# Editing a minibinder against a cytochrome P450 2U1-like protein

The surface covered by the binder was a largely hydrophobic patch of helices, bordered by a loop and the exposed edge of a β-strand. It belonged to a cytochrome P450 2U1-like protein from Haliotis rubra, of which the sequence below may be one domain. All structures and effects on binding described here were computed by a prediction model, not measured in a laboratory.

Target sequence: MQGFSSRLSLENNGVENLVSVIVDLFGAGTVTTATIILWTLVYLLHNPDVQEKCFQEIKENIGQSRLPSMKDKINVPYVEATIMEVLRRADIVPTSLPHTVPHDVQFRGYTFPKGVPVIVMLDSVLQDPDVWGDPDNFRPDRFLDDTGKIVKKEEFIPFSLGRRVCLGESMARMELFLFLTTMIQRFKFVPVDGQMPSLDAIIGLTYSPKPFLVKAIPRM

Starting 64-residue binder: DSDEEEKLEEAAAEYLEATAKLQEEEETGEVSEESVRAWMKAMFRWLKAATGENTFKLEFEPAQ

Co-folded model of the target and the binder:
Amino acid sequence: MQGFSSRLSLENNGVENLVSVIVDLFGAGTVTTATIILWTLVYLLHNPDVQEKCFQEIKENIGQSRLPSMKDKINVPYVEATIMEVLRRADIVPTSLPHTVPHDVQFRGYTFPKGVPVIVMLDSVLQDPDVWGDPDNFRPDRFLDDTGKIVKKEEFIPFSLGRRVCLGESMARMELFLFLTTMIQRFKFVPVDGQMPSLDAIIGLTYSPKPFLVKAIPRM
Amino acid sequence: DSDEEEKLEEAAAEYLEATAKLQEEEETGEVSEESVRAWMKAMFRWLKAATGENTFKLEFEPAQ
């Protein structure tokens, strides 16, 4: 009668904890979300200063005695900016998964009819040097203002398609927040024997990392 | 492919169980290092099942 499955069914607040994130991963986008998590590890290995800054922000604003939740997101803007920079830089899906809109939507002079699948060309927007200046650099600070708060970038789509955003990417960002924050809260990730992973991608339906090694060192 | 789907389902179930254990410990006031390590291992096994068995290798070191 009592078991992990029955406890997991009782955790039903959807967007605020790891159980609801894992249930959503079984639904759609599993390979895409998993690939983004792997790229996050690659970029953290290449940018130990970014990883350490994320850790200090987590330690100061969440602590280490409880798991992060989505309520913590507002208090860790550098972690959020790091997630945004991974999504921007990794270019994991050159087109988004198809989405539908709940109403007719106007975007850049086009009408997207209700119920019609929409595919977003993410790489053409996320890597444009006229928009970003230095698109090849991995620097989360590009998403923060002088006060350390998130700066909304119009070109960081998909959230600009009216009042209903593409839910698949929004779910992936929530999943990345919970995974990244928990991983860094508990572990420091470093290269194995100084072996840095490649930043080059294996090209297929997604752009995925080449095989790599990673070491996890407890922070407590 | 049906073998790969079964492996993914098994890895996801282990990850869900490890996550529930962490949440149970949080509710009682103390999250153990053993449960966090088990959770991380289960998550990385799921990552391998979802992206391919040879995508990465994770090594854990003991705390001091």

The binder's first helix ran from target Phe26 past Ile22 and Val19 to the loop residue Leu67. Its second helix laid Trp39, Met40, Met43, Phe44, Trp46 and Leu47 against the hydrophobic patch. Binder residues 55 to 61 paired with the target strand through backbone hydrogen bonds to Phe212, Val214 and Ala216. This design was the first running best.

## Met40Leu/Leu47Tyr

Met40Leu/Leu47Tyr weakened predicted binding. Binder Met40 had rested on target Met183 and Phe187, and binder Leu47 on target Ala34 and Ile37. The mutant could not be placed reliably. Tyrosine may have been too bulky to lie against the target helix, but neither edit was tested alone.

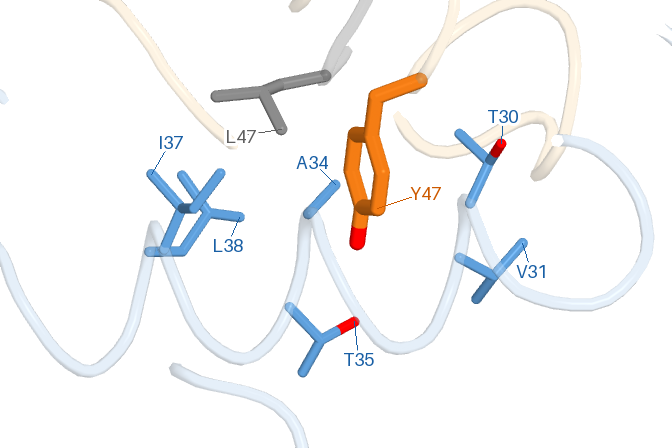
Leu47Tyr near target Ala34, Ile37 and Leu38, with the old side chain gray, the new one orange and target residues blue. Only one of the repeated predictions is pictured each time, with dashes for its possible hydrogen bonds; some don't hold up in repeat predictions, and the text doesn't count them.

## Trp39Tyr/Phe60His

With Trp39Tyr/Phe60His, predicted binding was much weaker. Binder Trp39 had contacted target Thr182, while binder Phe60 had covered target Phe187 and Ala216. No dependable complex emerged. A smaller ring at 39 and a more polar one at 60 could each have reduced hydrophobic burial.

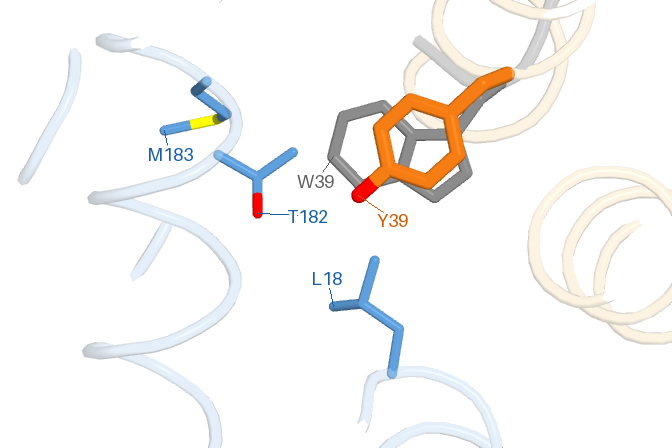
Trp39Tyr laid onto the earlier design's pose, beside target Leu18, Thr182 and Met183.

## Phe44Met

Phe44Met gave weaker predicted binding. The phenylalanine had leaned on target Leu41, whereas methionine only grazed Leu41 and Met183. Binder Leu58 gained a contact with target Ala216. A rigid ring may have supported the surrounding packing, including the binder's own, better than a flexible chain.

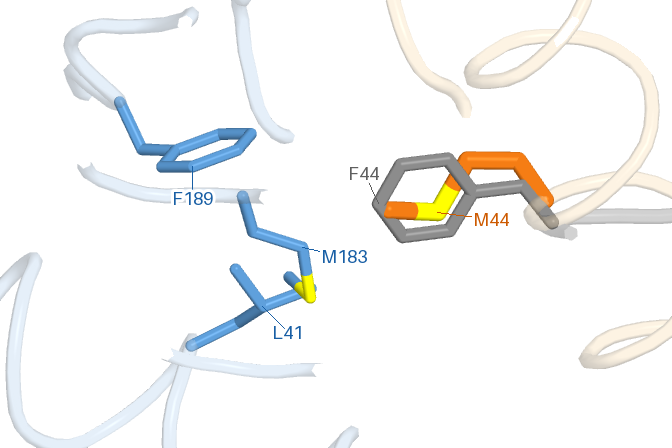
Phe44Met with target Leu41, Met183 and Phe189.

## Met40Phe/Phe56Gln

Predicted binding was weaker for Met40Phe/Phe56Gln. Binder Met40 had touched target Met183 and Phe187, and binder Phe56 had bridged target Leu38 and Phe212. The mutant's position was uncertain. Crowding at 40 and a polar amide between nonpolar groups at 56 were both plausible costs.

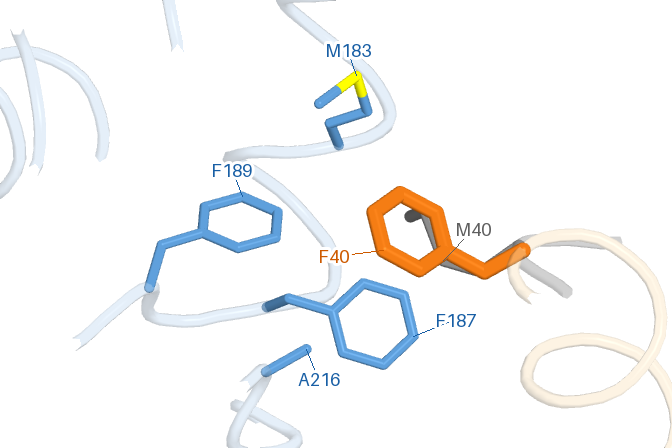
Met40Phe among target Met183, Phe187, Phe189 and Ala216.

## Thr55Leu/Lys57Tyr

Thr55Leu/Lys57Tyr made predicted binding weaker. Both positions kept their backbone hydrogen bonds, the tyrosine lay on target Leu213 as the lysine had, and the leucine reached target Leu38. Elsewhere, binder Leu22 lost target Leu67. The local contacts did not explain the decline.

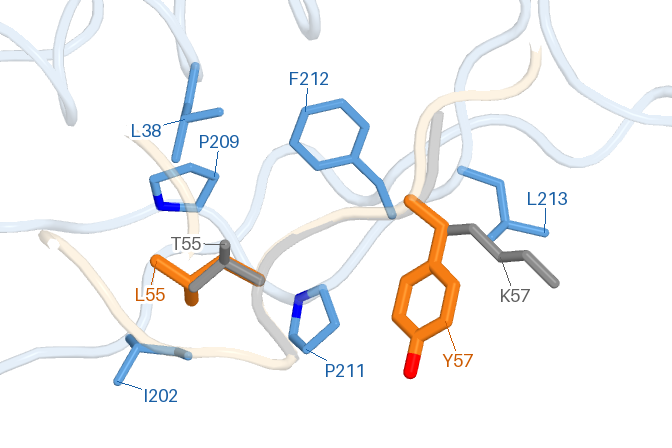
Thr55Leu/Lys57Tyr beside target Leu38, Phe212 and Leu213.

## Glu17Lys/Trp39Glu

The Glu17Lys/Trp39Glu mutant was predicted to bind more weakly. Binder Glu17 had made no lasting target contact, while binder Trp39 had met target Thr182. The new complex was too uncertain to read. Replacing a large ring with a charge near a hydrophobic surface seemed the likelier cause.

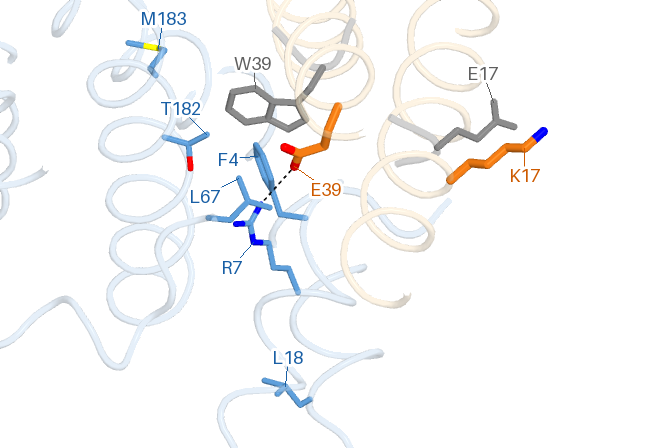
Glu17Lys/Trp39Glu with target residues including Leu18, Leu67, Thr182 and Met183.

## Glu26Trp/Leu47Tyr

Glu26Trp/Leu47Tyr left predicted binding far weaker. Binder Glu26 had hydrogen-bonded to the backbone of target Leu67, and binder Leu47 had fitted against target Ala34 and Ile37. The mutant found no convincing placement, and either large ring could have disrupted a close fit. The starting design remained the running best.

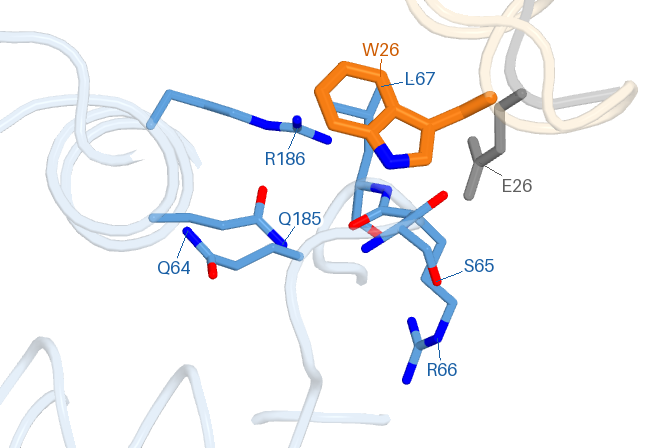
Glu26Trp laid onto the earlier design's pose, near target Arg66, Leu67 and Arg186.

## Glu26Asn

Glu26Asn strengthened predicted binding and became the running best. Asparagine kept both the packing and the backbone hydrogen bond with target Leu67, and also touched target Arg66. Binder Leu8 gained target Thr30 and binder Gln23 gained target Val19, while binder Met43 lost target Phe179. The shorter, neutral side chain may have let the first helix settle more closely.

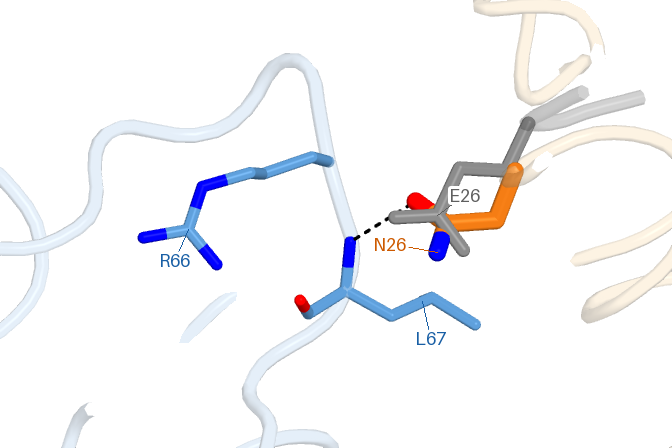
Glu26Asn beside target Arg66 and Leu67.

## Arg37Phe/Thr55Ile/Glu61Ile/Pro62Val

Predicted binding weakened with Arg37Phe/Thr55Ile/Glu61Ile/Pro62Val. Binder positions 37 and 62 lost only glancing contacts. Binder Ile55 touched target Leu38 and Phe212 but lacked the backbone hydrogen bond to Phe212. Binder Ile61 kept target Ile217 but lost the backbone bond to Ala216 and the salt bridge to Lys215, which passed to binder Glu59. Fraying at both ends of the strand pairing was a plausible explanation.

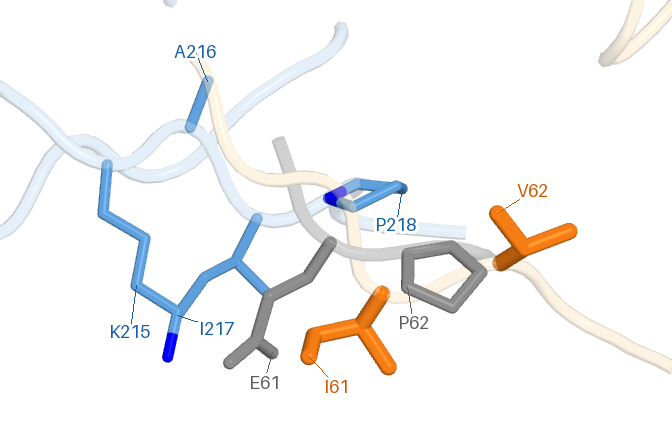
Glu61Ile/Pro62Val along target Lys215, Ala216, Ile217 and Pro218.

## Ala12His/Val36Ile/Met40Ala/Glu61Ile

Ala12His/Val36Ile/Met40Ala/Glu61Ile gave stronger predicted binding, and all four edits were carried forward. The binder shifted on the target. Where alanine had touched target Phe26, binder His12 hydrogen-bonded to target Thr30 and Glu175. Binder Ile36 kept target Arg186 and exchanged Phe187 for Leu67, while binder Ala40 lost the methionine's contacts.

Binder Ile61 gave up the salt bridge but still lay against target Lys215 and Ile217, this time retaining the backbone bond to Ala216. New polar contacts alongside a preserved strand pairing may have helped, though no single edit could be credited.

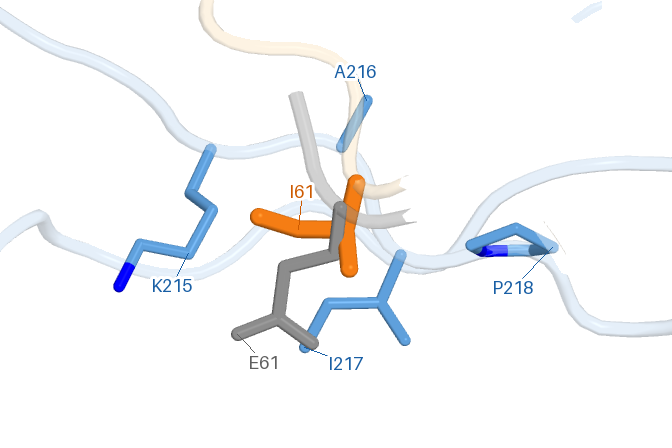
Glu61Ile with target Lys215, Ala216, Ile217 and Pro218.

## Thr51Val/Phe60Leu

For Thr51Val/Phe60Leu, predicted binding was much weaker than for the running best. Valine touched target Ala34 and Leu38 as threonine had. Binder Leu60 kept target Phe187 but lost Met183 and Ala216, and the first helix lost contacts with target Glu175 and Ser69. With alanine already at binder position 40, shrinking residue 60 may have left their shared patch underfilled. Loss of the threonine hydroxyl could also have mattered.

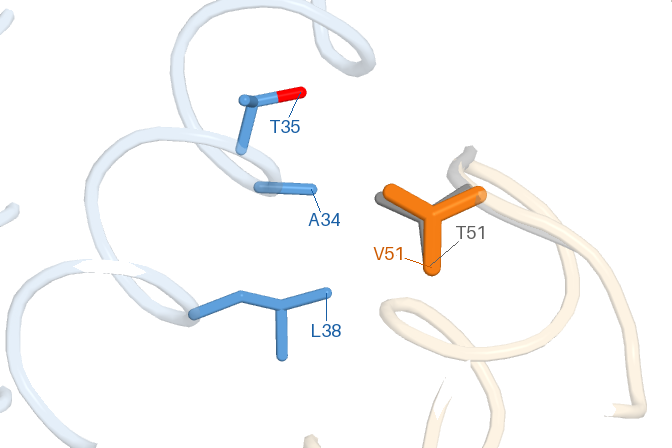
Thr51Val beside target Ala34, Thr35 and Leu38.

## Val31Ile/Phe44Tyr

Val31Ile/Phe44Tyr made predicted binding stronger and took over as the running best. In the binder's loop, valine had reached only target Leu67, and the longer isoleucine added Arg66. Binder Tyr44 made no steady target contact, whereas phenylalanine had touched target Met183.

The second helix gained contacts with target Phe187 and Leu38, while the first lost hydrogen bonds to target Glu175 and Pro68. Unlike the earlier methionine, tyrosine preserved a ring at 44, which may have mattered more than direct contact. The two contributions were not separated.

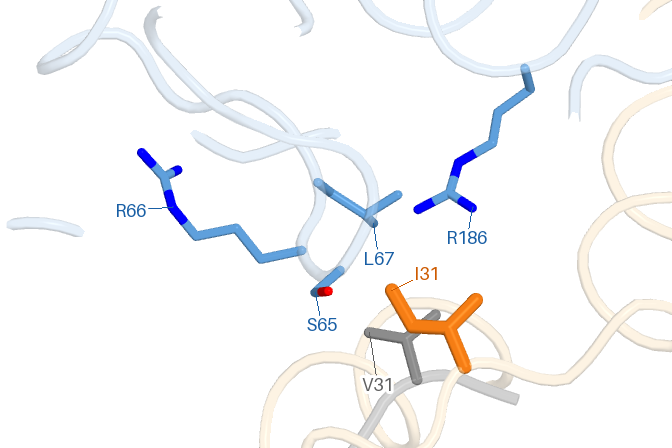
Val31Ile near target Ser65, Arg66, Leu67 and Arg186.

## Leu47Tyr/Phe60Asp

Leu47Tyr/Phe60Asp greatly weakened predicted binding. Binder Leu47 had nestled among target Ala34, Ile37 and Leu38, and binder Phe60 against target Phe187 and Ala216. No reliable arrangement was found. Burying a carboxylate at 60 was probably costly. All three mutants carrying Tyr47 lost a well-defined pose, although each had a second edit.

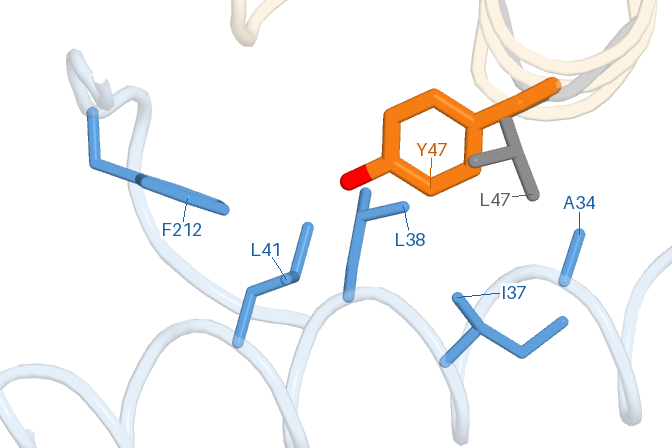
Leu47Tyr laid onto the earlier design's pose, among target Ala34, Ile37, Leu38 and Leu41.

## Gln23Lys/Phe56Ala/Glu59Ser/Ala63Gln

Predicted binding was far weaker with Gln23Lys/Phe56Ala/Glu59Ser/Ala63Gln. Binder Gln23 and Ala63 had only brushed the target. Binder Glu59 had paired with the target strand and touched Lys215, and binder Phe56 had filled the space among target Leu38, Leu41 and Phe212. The mutant's placement was unresolved, so removal of that ring was only the leading suspect.

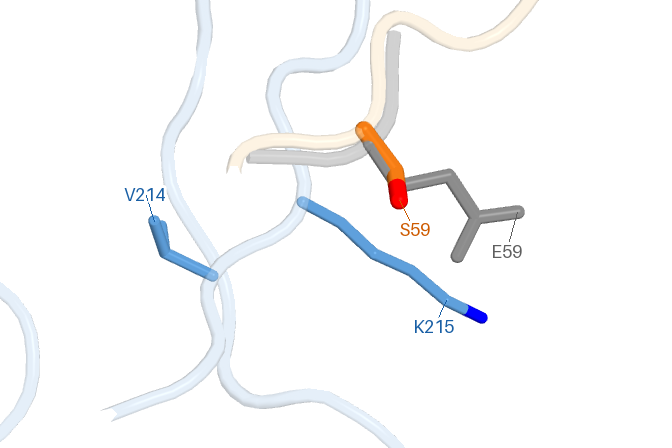
Glu59Ser beside target Val214 and Lys215.

## Ala40Met/Phe60Leu

With Ala40Met/Phe60Leu, predicted binding was stronger, and both edits joined the running best. The restored methionine reached target Phe189 as well as Phe187. The leucine kept target Phe187 and lost Ala216. Binder Ile31 gained target Arg186 and binder Phe56 gained target Val214, while binder Leu58 lost target Phe189 and Ala216.

Phe60Leu had fared badly alongside Ala40 and Val51. The contrast suggested that methionine filled space left by the smaller residue 60, although the backgrounds also differed at binder positions 31, 44 and 51.

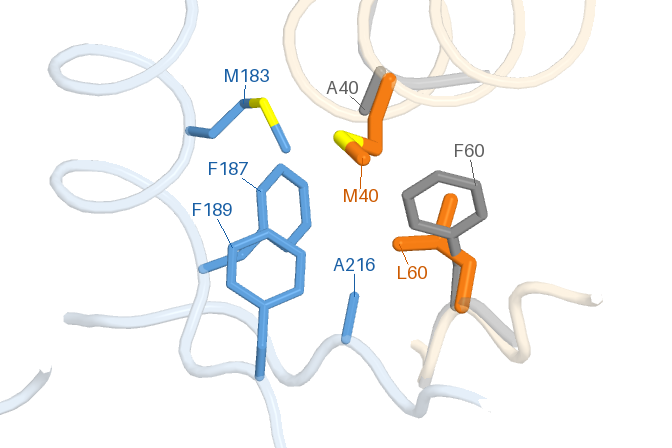
Ala40Met/Phe60Leu with target Met183, Phe187, Phe189 and Ala216.

## Leu58Tyr

Leu58Tyr made predicted binding much weaker and was not kept. Tyrosine contacted target Val214 just as leucine had. Elsewhere, binder His12 lost its packing and hydrogen bond with target Ile22, binder Ile61 lost its packing against target Ala216, and binder Thr55 gained target Leu38. These scattered changes suggested that the larger ring had nudged the binder out of position.

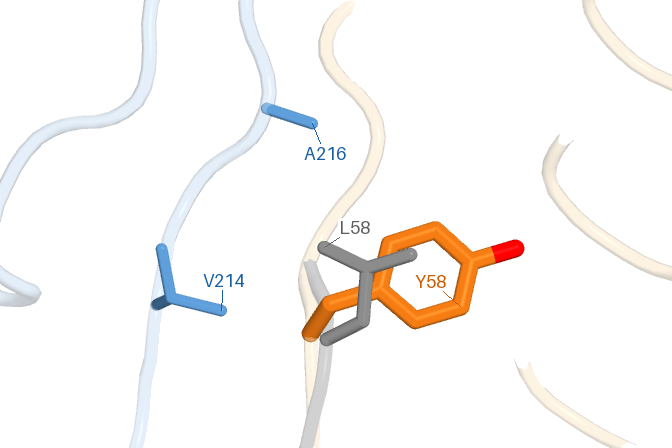
Leu58Tyr beside target Val214 and Ala216.

## The resulting design

The overall best carried Ala12His/Glu26Asn/Val31Ile/Val36Ile/Phe44Tyr/Phe60Leu/Glu61Ile. Its predicted binding was much stronger than that of the starting design, and its interface was modelled with confidence.

Final sequence: DSDEEEKLEEAHAEYLEATAKLQEENETGEISEESIRAWMKAMYRWLKAATGENTFKLELIPAQ

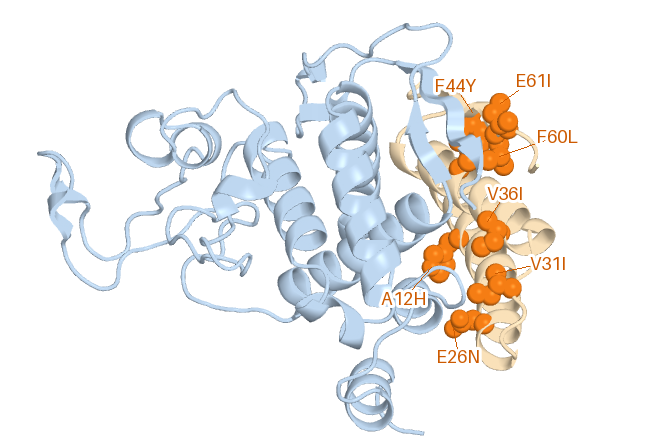
The whole final complex, with the target pale blue, the binder pale orange and side chains that differ from the start as orange spheres.

## What this target wants from a binder

The predictions favored a hydrophobic second helix. Binder Trp39, Met40 and Met43 covered the target around Met183 and Phe187, while binder Trp46, Leu47 and Thr51 surrounded target Ala34. An aromatic ring was preferred at binder position 44. Beside this core, they favored unbroken backbone pairing from binder residues 55 to 61, with phenylalanine at 56, leucine at 58 and enough nonpolar bulk shared between 40 and 60.

At target Arg66 and Leu67, the predictions favored a short, neutral hydrogen-bonding side chain at binder position 26, the only gain traced to one edit. Isoleucines at binder positions 31, 36 and 61 arrived in favorable combinations, as did His12, which ended up hydrogen-bonded to the backbone of target Ile22 and Leu25.

The predictions disfavored methionine at binder position 44 and tyrosine at 58. On the evidence of combined edits, they also disfavored tyrosine at 47, smaller or polar replacements at 39 and 56, polar residues at 60, and added hydrophobic contact that came at the expense of the strand's hydrogen bonds.